An antibody against a cyclophilin-like domain, mutation by mutation

A tryptophan on one of the target's strands stood out in this site, with both chains of the starting antibody resting against it. The target was a cyclophilin TM1367-like domain-containing protein from a Gammaproteobacteria bacterium, and the binder was an antibody Fv. All structures and binding effects here were computed, not observed.

Target sequence: MKTLILKIGPISLVAELLDTPTAKEILKHVPFTSSVNTWGDEVYFDTPINVSKETNAKDIVEAGELAFWVEGSCIAIGFGPTPISQGNEIRLAAKTNIWGQSLTDVKLLSKAKDGDPVSVEIYDDSVHSD

Starting antibody: VH: EVQLVESGGGLVQPGGSLRLSCAASGFTISTYSMHWVRQAPGKGLEWVGALKTAGQAFYNSNLKSRFTISRDTSKNTVYLQMNSLRAEDTAVYYCARQDSSDGFRAFDYWGQGTLVTVSS VL: DIQMTQSPSSLSASVGDRVTITCRASESIVFFLSWYQQKPGKAPKLLIYNANNLQSGVPSRFSGSGSGTDFTLTISSLQPEDFATYYCKQSYSNLSTFGQGTKVEIK

This is the structural model for those sequences.
């Protein structure tokens, strides 16, 4: 099972990859860097990844789900309501491929700001035991 | 205080090459998607391409084999390299910044443009 | 590539007229549409983003509507400074596209 670390401004998320075509393609392109964009309680950022939309793509996500916006080639992470949400749902602007699950509390992303640096890297916990 | 200034336009012969520059001030160029848009005399706007914040470039399908977008973050400048120029490439070339914050995916700042003329 | 078709290509209008310009996308772009105004010899200026949001500093006589494939720019009471060419642009996909433009001329 592969894990990534997503360094998003002052926040680091440890991400578990699902067994999906999107996750496999993301893994081929790590490491990469990007820049934070926010939209309500959502962080998203550009990636070098291109994939097809998966049949189970969805626009309402659960906290901790890591999404991919195919048409914009962005990773998106919702952690609360966006400007188009009804009630407390996490509604993204488009249907997205779900490619991973955050093992870190995504509500910490409220501290990220537009323009903050992003890096996406392989997380290898075996070297951090010291 | 956000400003974009294009330069490098001029007269060039068919088959020639030209590199345009877009110098940015008032913001860090690597935190925005940067776009090139052209306009032939008397014609509409045509999107040329973009360099996204993750460093990937995207191009108008008709231009991608001849045009390359790059940036130099130390100079806060984006470039458009144009090769194998043709008469139909004659246009004013604009640099534009795309703001994506708060769901915003529109060109909020434009430069004044630089004229490229491809003629014998 | 997503094609954007504006209608009409040109129109003549008088000061005070209500002007409506339409933009149709060849496939759904959700709400990722922006409108730009361009005067002769000038760079374009953003008017509307995300289909219906007015850019800061743009007069309230401008408004946008629509979602999916069909979008409209409306000028409720045309002013002398509004004679210009108007463009829509989709930014849903990585390959942005402009409509062909609508020229608004003085009658």
């Amino acid at each position: 099972m592969k894990t990534l670390i997503l360094k998003i401004g002052p926040i680091s998320l440890v991400a578990e990859l699902l067994d999906t075509p999107t996750a496999k393609e993301i893994l081929k392109h790590v490491p990469f860097t990007s820049s934070v964009n926010t939209w309500g309680d959502e962080v998203y950022f550009d990636t070098p990844i291109n994939v097809s939309k998966e049949t189970n793509a969805k626009d309402i996500v659960e906290a901790g789900e890591l999404a991919f916006w195919v048409e914009g080639s962005c990773i998106a992470i919702g952690f609360g309501p966006t400007p188009i949400s009804q009630g407390n749902e996490i509604r993204l602007a488009a249907k997205t491929n779900i490619w991973g699950q955050s093992l870190t509390d995504v509500k910490l992303l409220s501290k990220a700001k537009d323009g903050d640096p992003v890096s996406v890297e392989i997380y290898d916990d075996s070297v951090h035991s010291d | 205080e956000v400003q974009l200034v294009e330069s490098g336009g001029g007269l060039v012969q068919p088959g020639g090459s030209l590199r345009l520059s877009c110098a940015a001030s008032g913001f860090t160029i690597s935190t925005y998607s940067m776009h090139w848009v052209r306009q032939a005399p008397g014609k509409g706007l045509e999107w040329v391409g973009a360099l996204k914040t993750a460093g990937q470039a995207f191009y108008n399908s008709n231009l991608k084999s001849r045009f390359t977008i790059s940036r130099d973050t130390s100079k806060n400048t984006v470039y458009l390299q144009m090769n194998s120029l043709r008469a139909e490439d004659t246009a004013v070339y604009y640099c534009a910044r795309q703001d994506s914050s708060d769901g915003f995916r529109a060109f909020d700042y434009w430069g004044q443009g630089t004229l490229v003329t491809v003629s014998s | 590539d997503i094609q954007m078709t504006q209608s009409p290509s040109s129109l003549s209008a008088s000061v005070g007229d209500r002007v409506t310009i339409t933009c149709r996308a060849s496939e759904s772009i959700v709400f990722f549409l922006s409108w730009y105004q361009q005067k002769p010899g000038k760079a374009p200026k953003l008017l509307i983003y995300n289909a219906n949001n007015l850019q800061s500093g743009v007069p309230s006589r401008f408004s946008g509507s629509g979602s999916g494939t069909d979008f409209t720019l409306t000028i409720s009471s045309l002013q002398p400074e509004d004679f210009a060419t108007y463009y829509c642009k989709q930014s849903y996909s990585n390959l942005s596209t402009f409509g062909q433009g609508t020229k608004v001329e003085i009658k």

Numbering is sequential along each chain. Antibody residues are labelled VH or VL, and unlabelled residues are the target's. That tryptophan, W69, met VH R105, VL F32 and VL Y92, while VH loop residues gathered around D46. Each variant was compared with the parent sequence, meaning the best design up to that point.

Variant 1. Should G to N at VH position 103, F to R at VL position 31 and N to F at VL position 94 be made together, the prediction ran, recognition would deteriorate sharply. In the parent, VH G103 had grazed T38, W39 and Y44, VL F31 had packed on W39 and A93, and VL N94 had hydrogen-bonded to E71 and S73. The variant could not be placed reliably on the target. Putting a charge against a nonpolar patch and removing a polar anchor were both plausible causes.

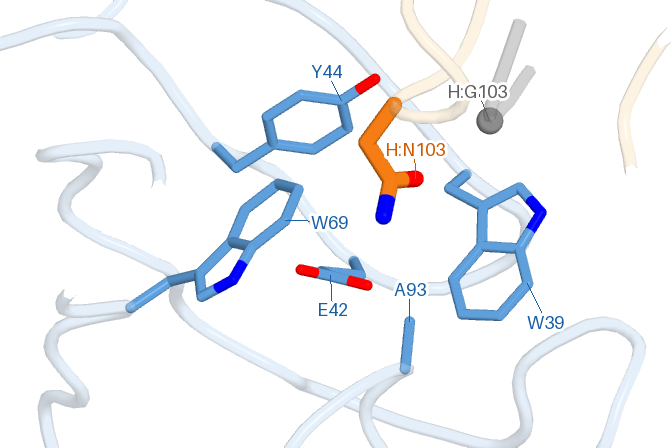
VH G103N overlaid on the parent's pose near W39, Y44 and W69, with the old side chain gray, the new one orange and target residues blue. Here and below, any dashes link polar atoms that lie close in one sampled model; some don't hold up in repeat predictions, and the text doesn't count them.

Variant 2. After K to R at position 52, A to S at position 54 and R to I at position 105, all in VH, predicted affinity was much lower. VH K52 had lain against D46, VH A54 against D46 and T47, and VH R105 against W69. No convincing bound structure emerged, so the loss could not be traced to any one mutation.

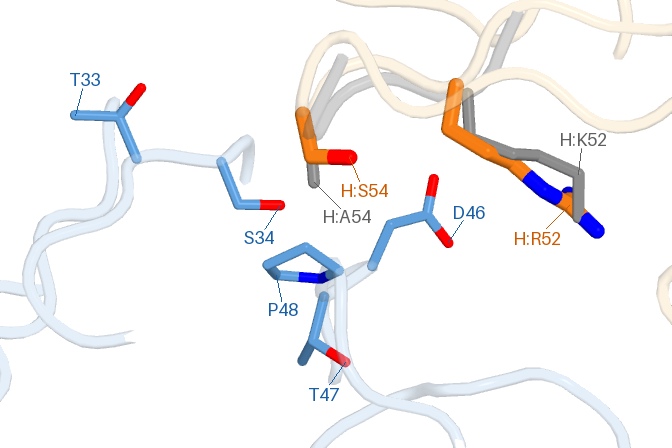
VH A54S and K52R overlaid on the parent's pose near S34, D46 and T47.

Variant 3. The binder bearing T to F at VH position 53 was predicted to stick far worse than the parent sequence. This CDR-H2 threonine had hydrogen-bonded to S34 and D46 and packed on S35. With phenylalanine, the binding arrangement became uncertain, probably because a large ring did not fit this close, polar spot.

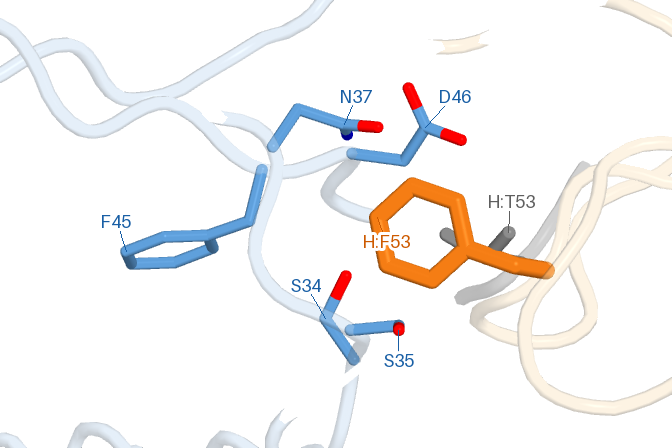
VH T53F overlaid on the parent's pose near S34, S35 and D46.

Variant 4. G to L at VH position 103 was computed to be favorable, and this variant became the parent sequence. The CDR-H3 glycine had only skimmed the target, yet the leucine made no consistent contact, and VH T53 lost its backbone hydrogen bond to D46. The contacts did not explain the gain. Leucine allows fewer backbone conformations than glycine, so it may have steadied the loop.

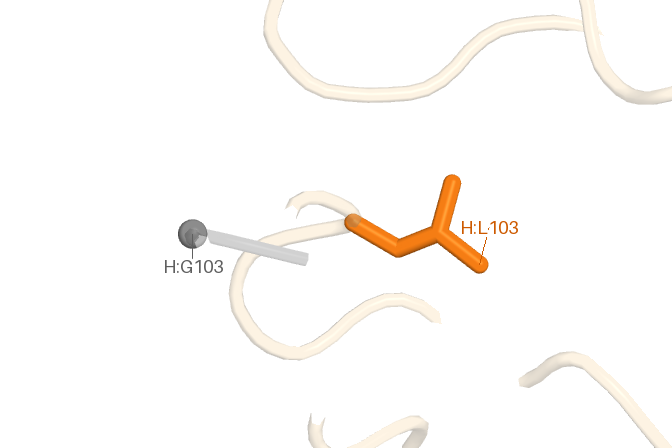
VH G103L, with the old binder overlaid on the new pose and no target residue near enough to draw.

Variant 5. Under Y to F at VL position 92, modelled binding was essentially unaffected, and the parent sequence stayed. The CDR-L3 ring still packed on W69, E71 and A94, but the hydrogen bond to E71 left with the hydroxyl. That bond apparently added little, as often happens when water can take its place.

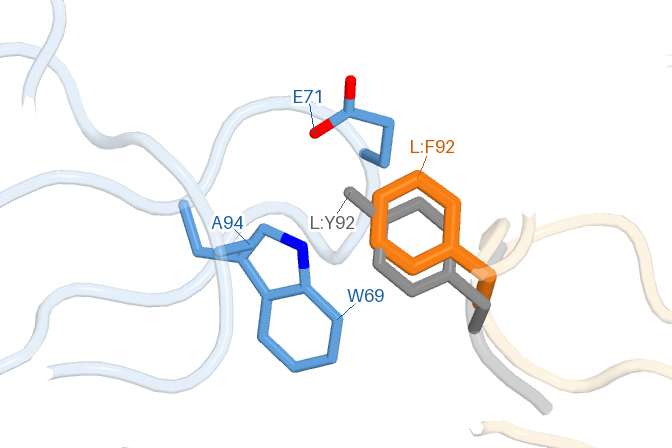
VL Y92F beside W69, E71 and A94.

Variant 6. Should F to M at VL position 31 be made, recognition was expected to deteriorate. The CDR-L1 phenylalanine had bridged W39 and A93, whereas methionine kept only W39. A flat, rigid ring seemed to cover this nonpolar patch better than a flexible chain.

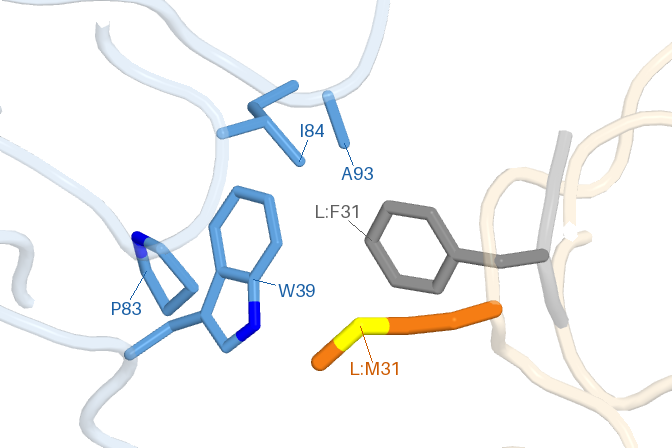
VL F31M near W39, I84 and A93.

Variant 7. After S to N at position 33, S to L at position 101 and R to K at position 105, all in VH, computed affinity was lower. In the current parent, VH R105 had packed on W69, formed a salt bridge with D46 and hydrogen-bonded to the G72 backbone. Lysine kept only the packing, and VH K52 took over the polar contacts. VH N33 gave up the serine's hydrogen bond to D46, VH T53 let go of S34 and S35, and VH L101 settled on D114. The reshuffling around D46 may have been costly, but no mutation was tested alone.

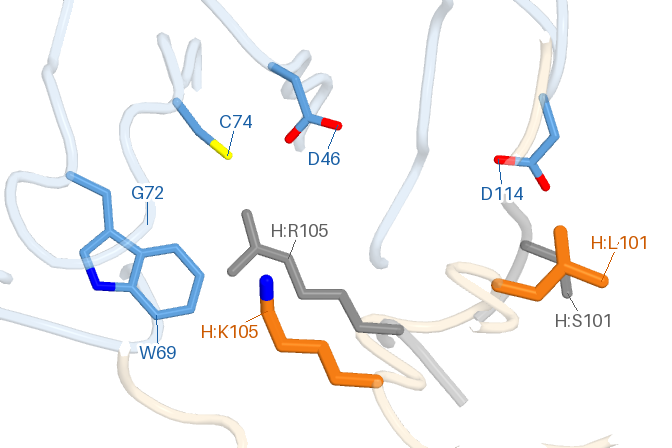
VH R105K and S101L with D46, W69, G72 and D114.

Variant 8. The binder bearing S to D at VH position 100, D to N at VH position 102 and Y to R at VL position 92 was predicted to stick about as well as the parent sequence, which was kept. VL R92 hardly reached W69 and E71, where tyrosine had packed, and VL F32 lost A93. Meanwhile a loosely touching stretch of CDR-H3 gained backbone hydrogen bonds, from VH D100 to Y44, VH S101 to N37 and VH N102 to T38, although VH D100 sat near the like charge of D46. Gains and losses may have cancelled.

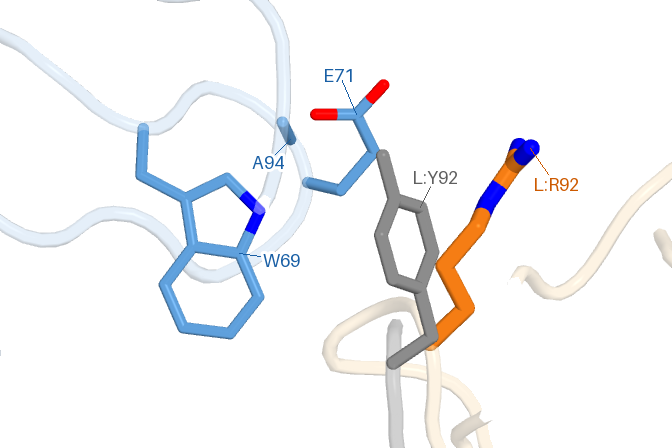
VL Y92R beside W69, E71 and A94.

Variant 9. Q to Y at VH position 56 came out strongly favorable in the prediction, and this variant became the parent sequence. Glutamine had touched only P48. Tyrosine lay across D46, T47 and P48 and hydrogen-bonded to the T33 backbone. Aromatic rings pack well on proline, and this broader, anchored contact likely drove the gain. Elsewhere, VH A54 reached S34, VH L103 reached W69 and VL N94 bonded to the G72 backbone, while VH S33 lost its bond to D46 and VH T53 left S34 and S35.

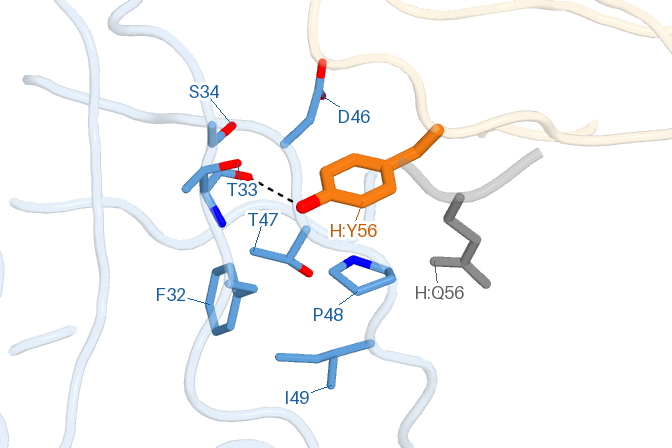
VH Q56Y with T33, D46, T47 and P48.

Variant 10. Under K to P at VH position 52, Y to W at VH position 56 and F to M at VL position 32, predicted binding was far worse. VH W56 held only P48, losing the tyrosine's other packing and its bond to T33, and VH P52 largely withdrew from D46. VL M32 kept the phenylalanine's contacts with W69 and A93. In CDR-H3, VH F104 replaced VH L103 against W39 and W69. The losses pointed toward CDR-H2, where proline could also have distorted the backbone, but did not single out a mutation.

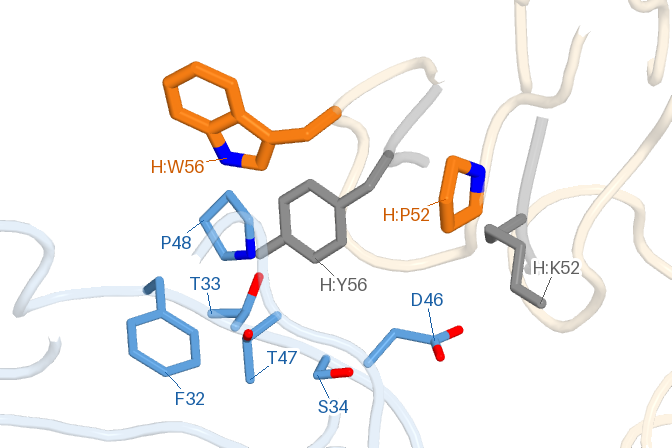
VH Y56W and K52P near T33, D46, T47 and P48.

Variant 11. Should S to D at VH position 33, F to N at VH position 104 and Y to F at VL position 92 be combined, recognition was predicted to improve, and all three were carried forward. The contacts offered no clear reason. VH position 104 had no lasting contact before or after, and VH D33 brought a negative charge near D46 where serine had no longer been engaged. VL F92 kept its packing without the bond to E71, and VL N94 lost its bond to S73. Since the VL mutation had been neutral in an earlier parent, the VH changes were the likelier source, perhaps through loop shape.

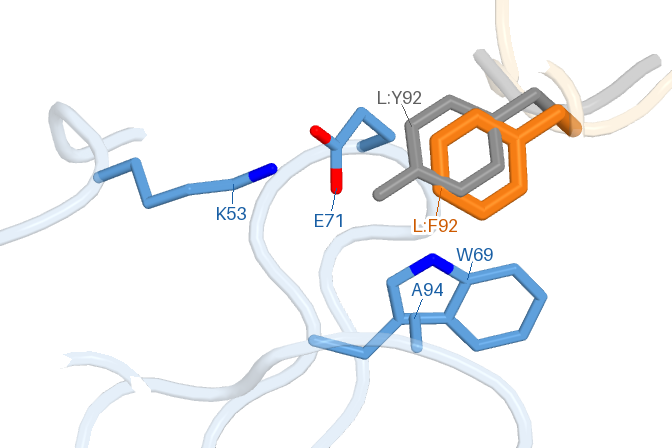
VL Y92F with K53, W69, E71 and A94.

Variant 12. After D to A at VH position 102, F to W at VL position 31 and F to Y at VL position 32, modelled affinity was lower. VH position 102 only brushed W39 either way. VL W31 kept W39 and A93 and added I84, while VL Y32 kept W69 but lost A93. Extra reach evidently did not guarantee a gain, and the larger, more polar rings may have fitted less well side by side.

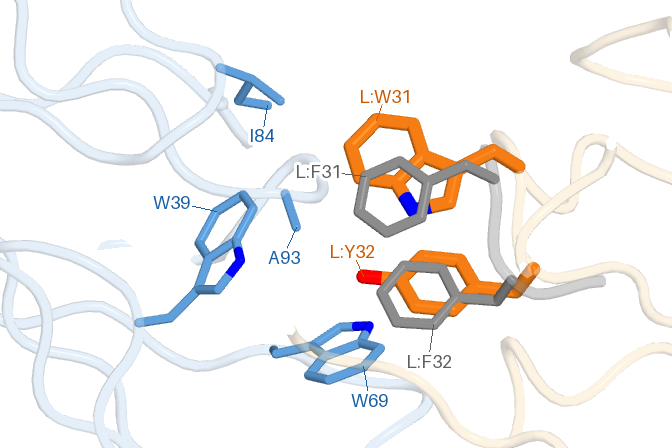
VL F31W and F32Y with W39, W69, I84 and A93.

Variant 13. The binder bearing F to Y at VH position 58, F to W at VL position 32 and F to Y at VL position 92 was expected to stick worse than the parent sequence. VH Y58 traded packing on S73 for a hydrogen bond to the T47 backbone, and VL Y92 regained the bond to E71 but lost A94. VL W32 still met W69 and A93, but its neighbor VL F31 came off W39. Crowding by the tryptophan was one possible explanation.

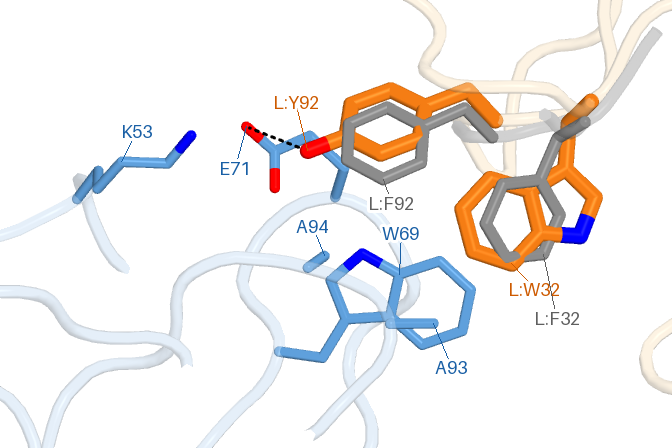
VL F92Y and F32W with W69, E71, A93 and A94.

Variant 14. F to N at VH position 58 had no appreciable predicted effect, and the parent sequence stayed. Phenylalanine had packed on S73, whereas asparagine found no regular partner. That contact was apparently dispensable.

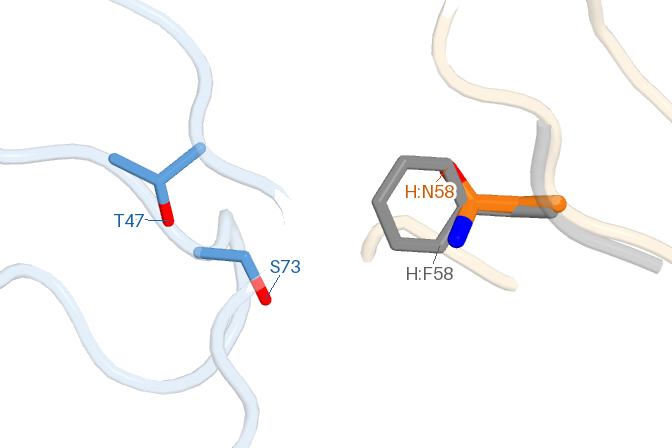
VH F58N near T47 and S73.

The best design overall was variant 11, carrying VH S33D, Q56Y, G103L and F104N plus VL Y92F. It was predicted to bind far better than the starting antibody, with a confidently modelled interface.

Final antibody: VH: EVQLVESGGGLVQPGGSLRLSCAASGFTISTYDMHWVRQAPGKGLEWVGALKTAGYAFYNSNLKSRFTISRDTSKNTVYLQMNSLRAEDTAVYYCARQDSSDLNRAFDYWGQGTLVTVSS VL: DIQMTQSPSSLSASVGDRVTITCRASESIVFFLSWYQQKPGKAPKLLIYNANNLQSGVPSRFSGSGSGTDFTLTISSLQPEDFATYYCKQSFSNLSTFGQGTKVEIK

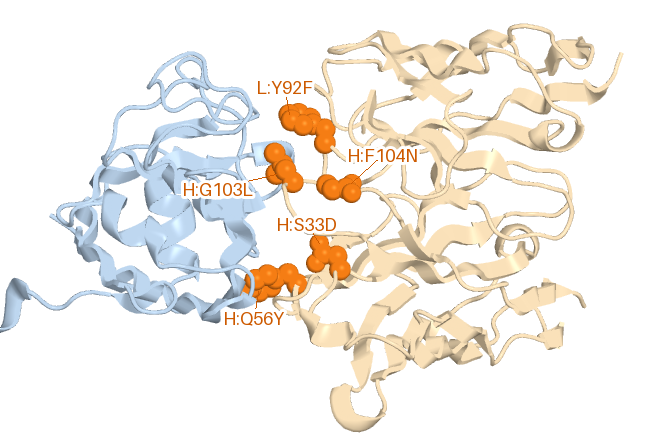
The whole final complex, with the target pale blue, the binder pale orange and side chains that differ from the start as orange spheres.

The predictions favored covering two parts of this target. Over D46, T47 and P48, the clearest preference was for tyrosine at VH position 56, which combined a flat ring with a bond to the T33 backbone, while VH K52 supplied a salt bridge to D46. Over W39, W69, A93 and A94, the best design used phenylalanines at VL positions 31, 32 and 92, along with VH R105 on W69. Leucine was preferred to glycine at VH position 103 and ended up packed on W39 and Y44. Between these patches, VL N94 held the backbone of E71 and G72.

The predictions argued against a bulky ring at VH position 53 and methionine at VL position 31. Larger rings at VL positions 31 and 32, tryptophan at VH position 56 and replacements of VH K52 or VH R105 also fared poorly, though only in combinations. The hydroxyl at VL position 92 and the ring at VH position 58 appeared optional, and a negative charge near D46 was tolerated.